# Minibinder replacements against the toxin RelE

Target, the bacterial addiction module toxin RelE: MTLTTLYSGQEYIISALIINRHCLVQEFLLGLDKQSEVQILSLLKRTGDNGPSINGEKFKHLKGKIYELKTRTGVRVLSFFGEGKSLILTHGFFKPSKKKLQFEIGKAAEWEKTYQEHIKTQKKEKR

Starting binder, 79 residues: SEERERIRRIFEALSDLLSLAITEAIRLGAVDEFREALDLRMAAREFYGSVESLEEARRAEEEFRREIERIRERLRRKQ

This is the structural model for those sequences.
């Protein structure tokens, strides 16, 4: 499990997870229509430059450590906070049912847990 | 191995350059350059998964660097 940088903003660095050589966020973003891409780029820029918005329309706490970035076109990208001023994106999907949302939250939570365990291991190896 | 480590360092450097281009494309709202840089990062990662020798990696690096520079030049013109 590693990270790739999407946006080095003035306040936050926005990164995406790489899992088994796949970046699910990158694959999702490449499949978006033009309007959705315009909106997600604007949202990533504002989030990185100003920090996550307190406006629940664009950035919302879901459960535990998992947050969601949202566009009006129905794009959803799940995330968690990393070390320092960083936001780590796990994966994206279009506006879900409640059941699908709970499933996707569960996936993001497991990846966040794995990330934290990976960071602890790296810190021990540096000692 | 030392050869595998050098190959890894080549593709890490390409990924870093692509991250700079992607950041700039997002800063400028440059959707076409954003997509091109993402495609190129995917292609580089795919090539890294299959590359067998340092010579192959160095040839690919030259090609990727030229493509990245073309994207960055287009971004500079938009500033």
């Amino acid at each position: 499990m590693t990270l790739t940088t999407l946006y080095s903003g003035q306040e936050y660095i926005i990164s995406a997870l790489i899992i088994n050589r796949h970046c699910l966020v990158q694959e999702f973003l490449l499949g978006l229509d033009k309007q959705s891409e315009v909106q997600i780029l604007s949202l990533l820029k504002r989030t990185g430059d100003n920090g996550p918005s307190i406006n629940g329309e664009k950035f919302k706490h879901l459960k535990g450590k998992i947050y969601e970035l949202k566009t009006r076109t129905g794009v959803r990208v799940l995330s968690f906070f990393g070390e320092g001023k960083s936001l780590i994106l796990t994966h994206g999907f279009f506006k879900p049912s409640k059941k699908k949302l709970q499933f996707e939250i569960g996936k993001a939570a497991e990846w966040e847990k794995t990330y934290q365990e990976h960071i602890k291991t790296q810190k021990k190896e540096k000692r | 191995s030392e050869e595998r480590e050098r190959i890894r360092r080549i593709f890490e450097a390409l990924s870093d350059l692509l991250s700079l281009a992607i950041t700039e494309a997002i800063r400028l709202g440059a959707v076409d350059e954003f997509r091109e840089a993402l495609d190129l990062r995917m292609a580089a990662r795919e090539f890294y998964g299959s590359v067998e020798s340092l010579e192959e990696a160095r040839r690919a690096e030259e090609e990727f660097r030229r493509e990245i520079e073309r994207i960055r030049e287009r971004l500079r013109r938009k500033q």

The site on RelE combines strand residues T4 to S8 with a helical surface that includes Q26, L29, L30, K34, E37, V38, L41, L44 and K45. The binder faces it with helices 1 and 2. All structures and binding effects described here are computed, and none is measured. Each mutant is made from, and compared with, the best design so far, called the baseline.

## 1. D32E

Binder D32, in helix 2, has no steady contact with the target. Lengthening it to glutamate is predicted to weaken binding greatly. E32 forms a salt bridge with target K34, and binder R35 and M42 gain contacts too, so the contacts do not explain the loss.

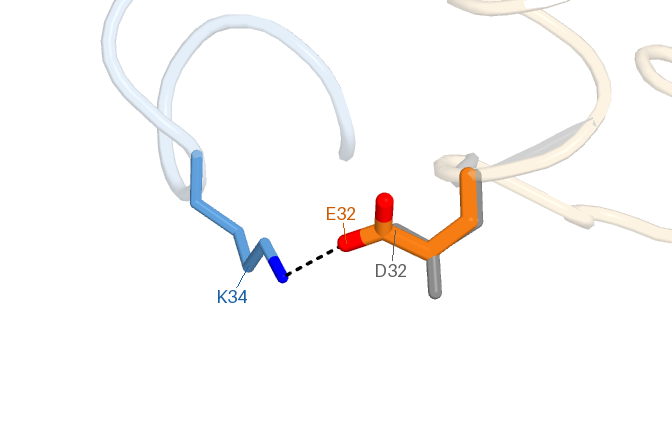
D32E beside target K34, with the old side chain in gray, the new one in orange and target residues in blue. Only one of the repeated predictions is pictured each time, with dashes for its possible hydrogen bonds; a bond that most other predictions lack is treated as absent in the text.

## 2. I26F

Binder I26, in helix 1, packs against target Y7, L44 and K45. Phenylalanine here is expected to hurt badly, and the mutant cannot be placed reliably on the target. The rigid ring may be too large for the space that isoleucine fills.

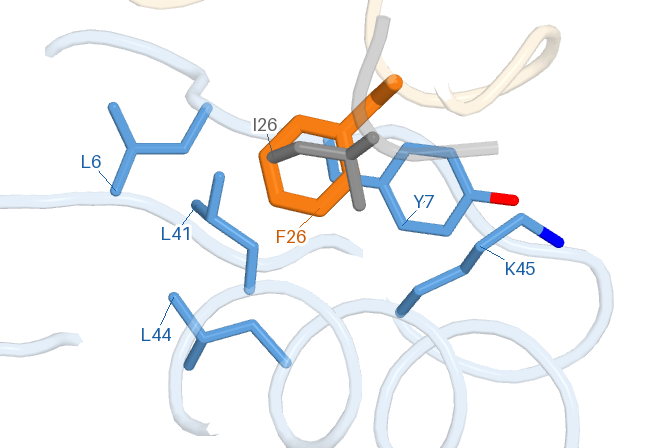
I26F among target L6, Y7, L41, L44 and K45.

## 3. L38Y

Binder L38, in helix 2, rests on target Q26 and L30, and its backbone hydrogen-bonds to Q26. The replacement is predicted to diminish binding sharply. No dependable binding mode emerges, perhaps because tyrosine is too long and polar for this spot.

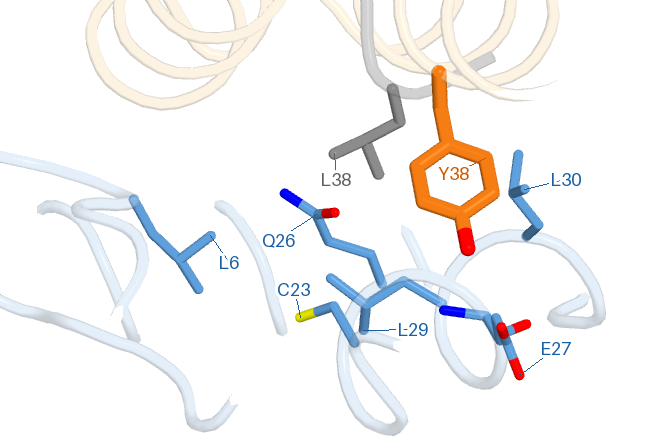
L38Y with target L6, C23, Q26, E27, L29 and L30.

## 4. D39F

Binder D39, in helix 2, only grazes target L30. A large loss of binding is predicted with phenylalanine. Both F39 and binder M42 now pack against L30, which would ordinarily seem favorable, leaving the result unexplained.

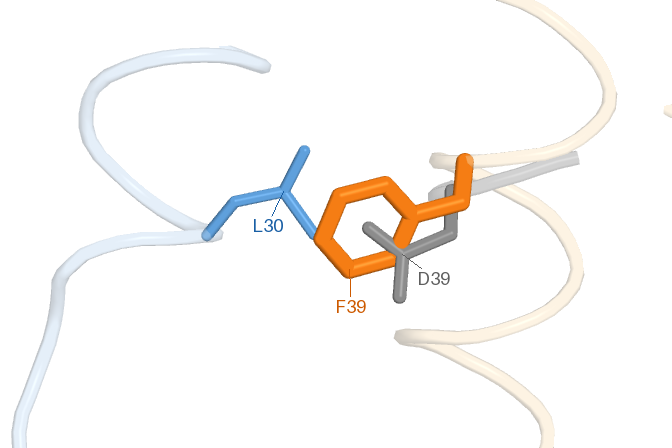
D39F next to target L30.

## 5. R27F and R35F

Binder R27, in helix 1, brushes target Y7 and K45. Binder R35, in helix 2, forms a salt bridge with target E37, hydrogen-bonds to the backbone of L30 and packs against both. Together, the replacements are predicted to weaken binding severely, and the complex becomes uncertain. Phenylalanine cannot supply the polar bonds of R35, a plausible cause, although neither replacement is tested alone.

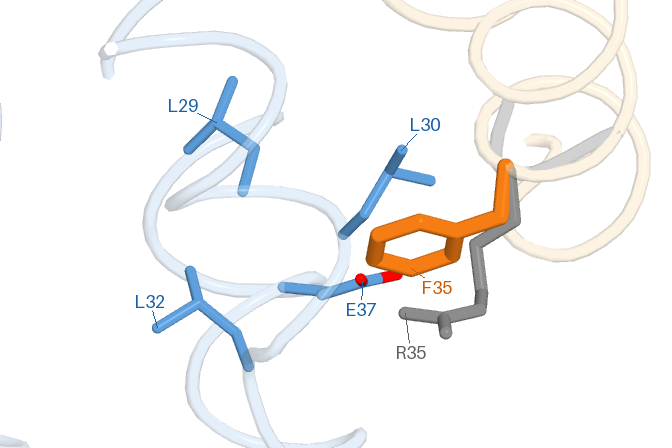
R35F, laid onto the baseline pose, with target L29, L30, L32 and E37.

## 6. M42K

Binder M42, in helix 2, lies in light contact with target Q26, E27 and L30. Lysine is predicted to boost binding, and M42K enters the baseline. K42 itself only skims Q26 and L30, while binder R41 shifts its packing from target T4 to Q26. A positive charge near the acidic E27 may help, though no salt bridge appears.

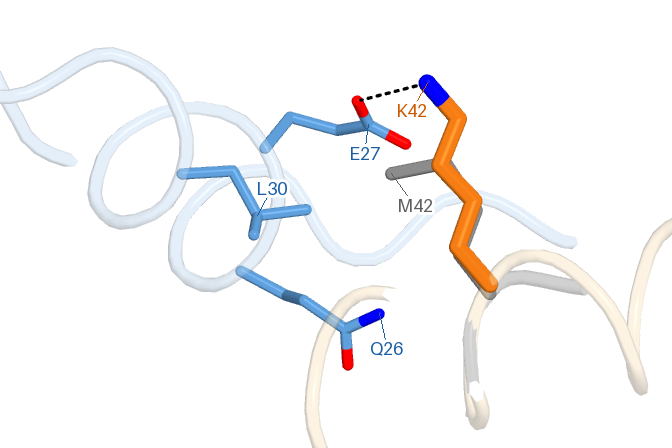
M42K near target Q26, E27 and L30.

## 7. V31P

Binder V31, early in helix 2, packs against target E37 and V38. Proline is expected to hurt. P31 keeps E37 but loses V38, while binder F34 gains contact with E37. The lost hydrophobic packing, or proline's constraint on the backbone, may be responsible.

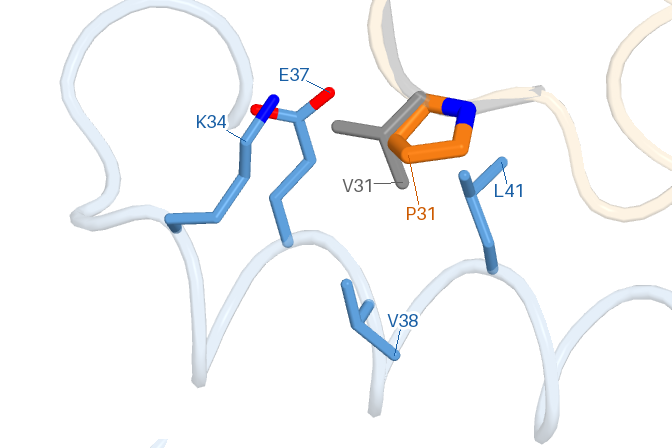
V31P with target K34, E37, V38 and L41.

## 8. K42S

Binder K42 makes glancing contact with target Q26 and L30. Shortening it to serine is predicted to diminish binding. S42 hydrogen-bonds to Q26, but binder R41 stops packing there. Since lysine outperforms both methionine and serine, length combined with positive charge probably suits this position.

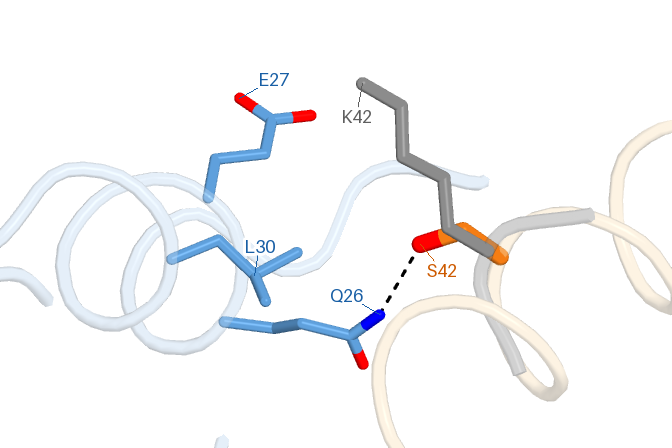
K42S near target Q26, E27 and L30.

## 9. A25G

Binder A25, in helix 1, has marginal contact with target L41. The replacement is predicted to weaken binding. G25 has no steady target contact, binder T23 loses its hydrogen bond and packing with target S8, and binder R35 stops packing against target E37. Glycine favors helices less than alanine does and may loosen this region.

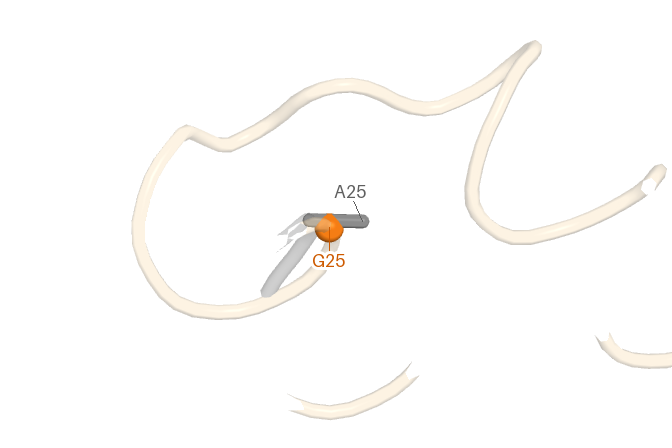
A25G, with no target residue close enough to be drawn.

## 10. R41Y

Binder R41, in helix 2, hydrogen-bonds to target T4 and the backbone of T5, and packs against Q26. Tyrosine is predicted to strengthen binding, so R41Y joins M42K in the baseline. Y41 retains the T4 bond and Q26 packing but gives up the T5 bond. New hydrogen bonds link binder S19 to target T4, binder T23 to the backbone of target L6, and binder R45 to target Q26. The stiffer side chain may settle both helices against the site.

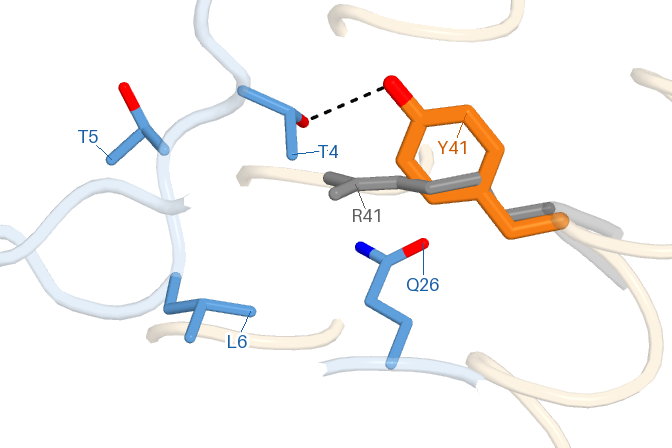
R41Y with target T4, T5, L6 and Q26.

## 11. T23Y and L38W

Binder T23, in helix 1, hydrogen-bonds to the backbone of target L6 and packs against Y7 and S8. Binder L38 now rests on target Q26, L29 and L30. The pair is expected to hurt greatly, and no reliable placement is found. Either ring could crowd the interface. The earlier L38Y result casts suspicion on tryptophan without clearing T23Y.

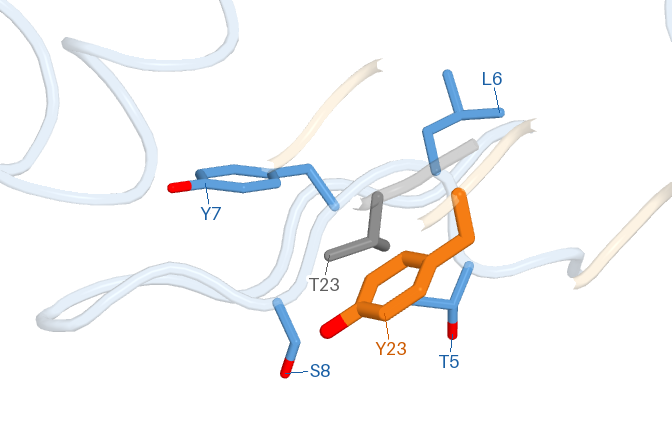
T23Y beside target T5, L6, Y7 and S8.

## 12. F34Y

Binder F34, in helix 2, packs against target L29, E37 and L41. Adding a hydroxyl is predicted to diminish binding steeply, leaving the binder's position uncertain. The space by the target leucines probably offers that group too little room or no suitable partner.

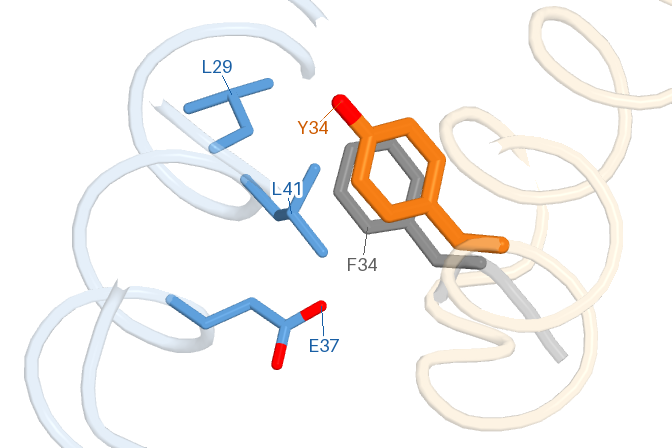
F34Y with target L29, E37 and L41.

## 13. I26L and L38F

Binder I26 contacts target Y7, L44 and K45, while binder L38 contacts target Q26, L29 and L30. Binding is predicted to weaken drastically with both replaced, and the mutant has no dependable pose. Both new residues are hydrophobic, which suggests that shape matters, but their effects cannot be separated.

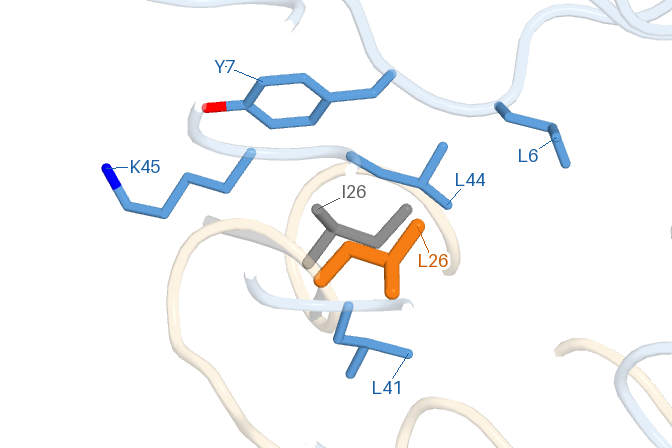
I26L, laid onto the baseline pose, with target L6, Y7, L41, L44 and K45.

## 14. I22L and S50R

Binder I22, in helix 1, packs against target L6, whereas binder S50, in helix 2, has no steady target contact. The combination is expected to help, and both replacements join the baseline.

L22 lightly touches target T5, L6 and Q26, and R50 has no steady partner. Binder S19 gains packing on target T5 but loses its bond to T4, and binder T23 loses its bond to the L6 backbone. Binder R35 shifts its packing from target E37 to L30. These mixed changes give no clear explanation, and neither replacement can be credited alone.

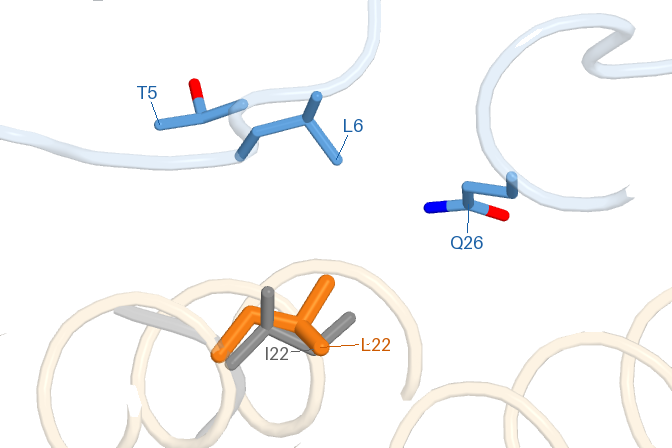
I22L with target T5, L6 and Q26.

## 15. S15D

Binder S15, in helix 1, makes no lasting contact with the target. Aspartate is predicted to weaken binding greatly. D15 also lacks a steady partner, and binder I26 loses its packing on target L44. That distant change hardly accounts for so large an effect, though aspartate may destabilize the helix.

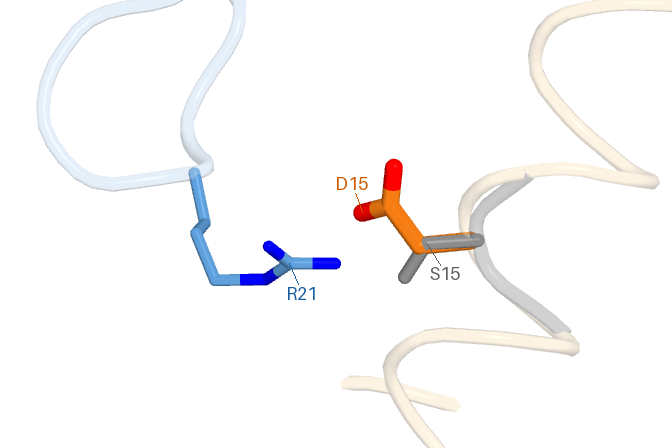
S15D near target R21, with the old binder laid onto the new pose.

## 16. D39K

Binder D39 still only grazes target L30. Reversing its charge is predicted to leave binding about the same, and the baseline keeps aspartate. K39 packs against L30, as F39 does in the earlier mutant, so extra contact here appears to offer no benefit in itself.

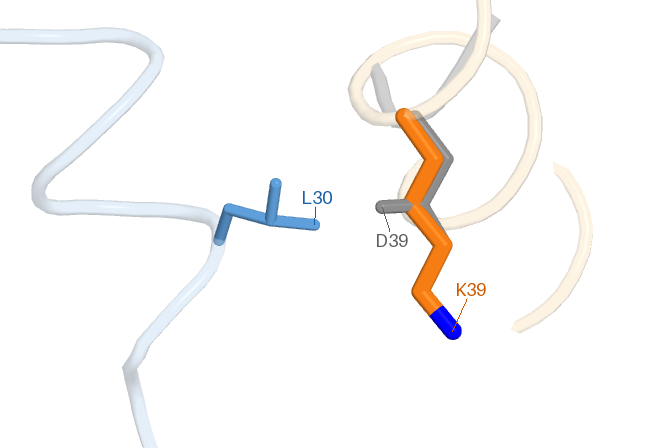
D39K next to target L30.

## Final design

The best design is mutant 14, which carries I22L, R41Y, M42K and S50R. It is predicted to bind far more strongly than the starting binder, with a confidently modelled interface.

Final sequence: SEERERIRRIFEALSDLLSLALTEAIRLGAVDEFREALDLYKAAREFYGRVESLEEARRAEEEFRREIERIRERLRRKQ

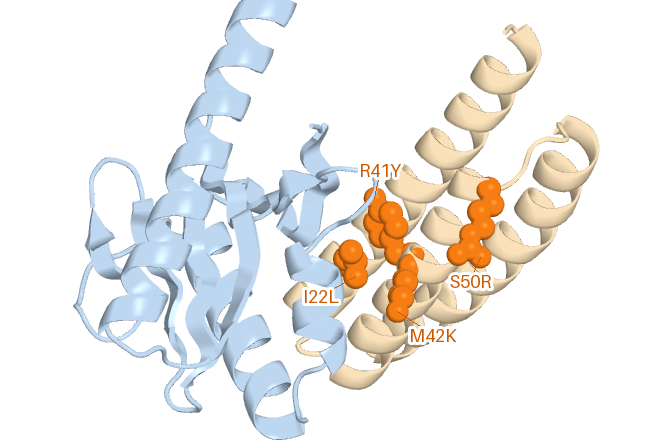
The final complex, with the target in pale blue, the binder in pale orange and side chains that differ from the start as orange spheres.

## What the predictions favor against RelE

The predictions favor a closely fitted hydrophobic center: binder I26 against target Y7, L44 and K45; binder V31 against target K34, E37 and V38; binder F34 against target L29 and L41; and binder L38 against target Q26, L29 and L30. Branched aliphatic side chains suit positions 26, 31 and 38, and a plain phenyl ring suits 34.

Polar contacts surround this center. Binder S19, T23 and R27 hydrogen-bond to the target backbone at T5 or S8. Binder D32 pairs with target K34, and binder R35 pairs with target E37 while bonding to the backbone of L30 and L32. Binder R45 bonds to target Q26, and the backbone of binder G49 to target R21. Tyrosine is favored at binder position 41, reaching target T4 and Q26, and lysine at 42, lying against target L30. L22 and R50 are supported only as a pair.

The predictions disfavor aromatic rings at binder positions 26, 38 and 39, tyrosine at 34, glycine at 25, proline at 31, serine at 42, glutamate at 32 and aspartate at 15, as well as paired phenylalanines at 27 and 35. An added contact alone is a poor guide, since several mutants gain one and are still predicted to bind more weakly.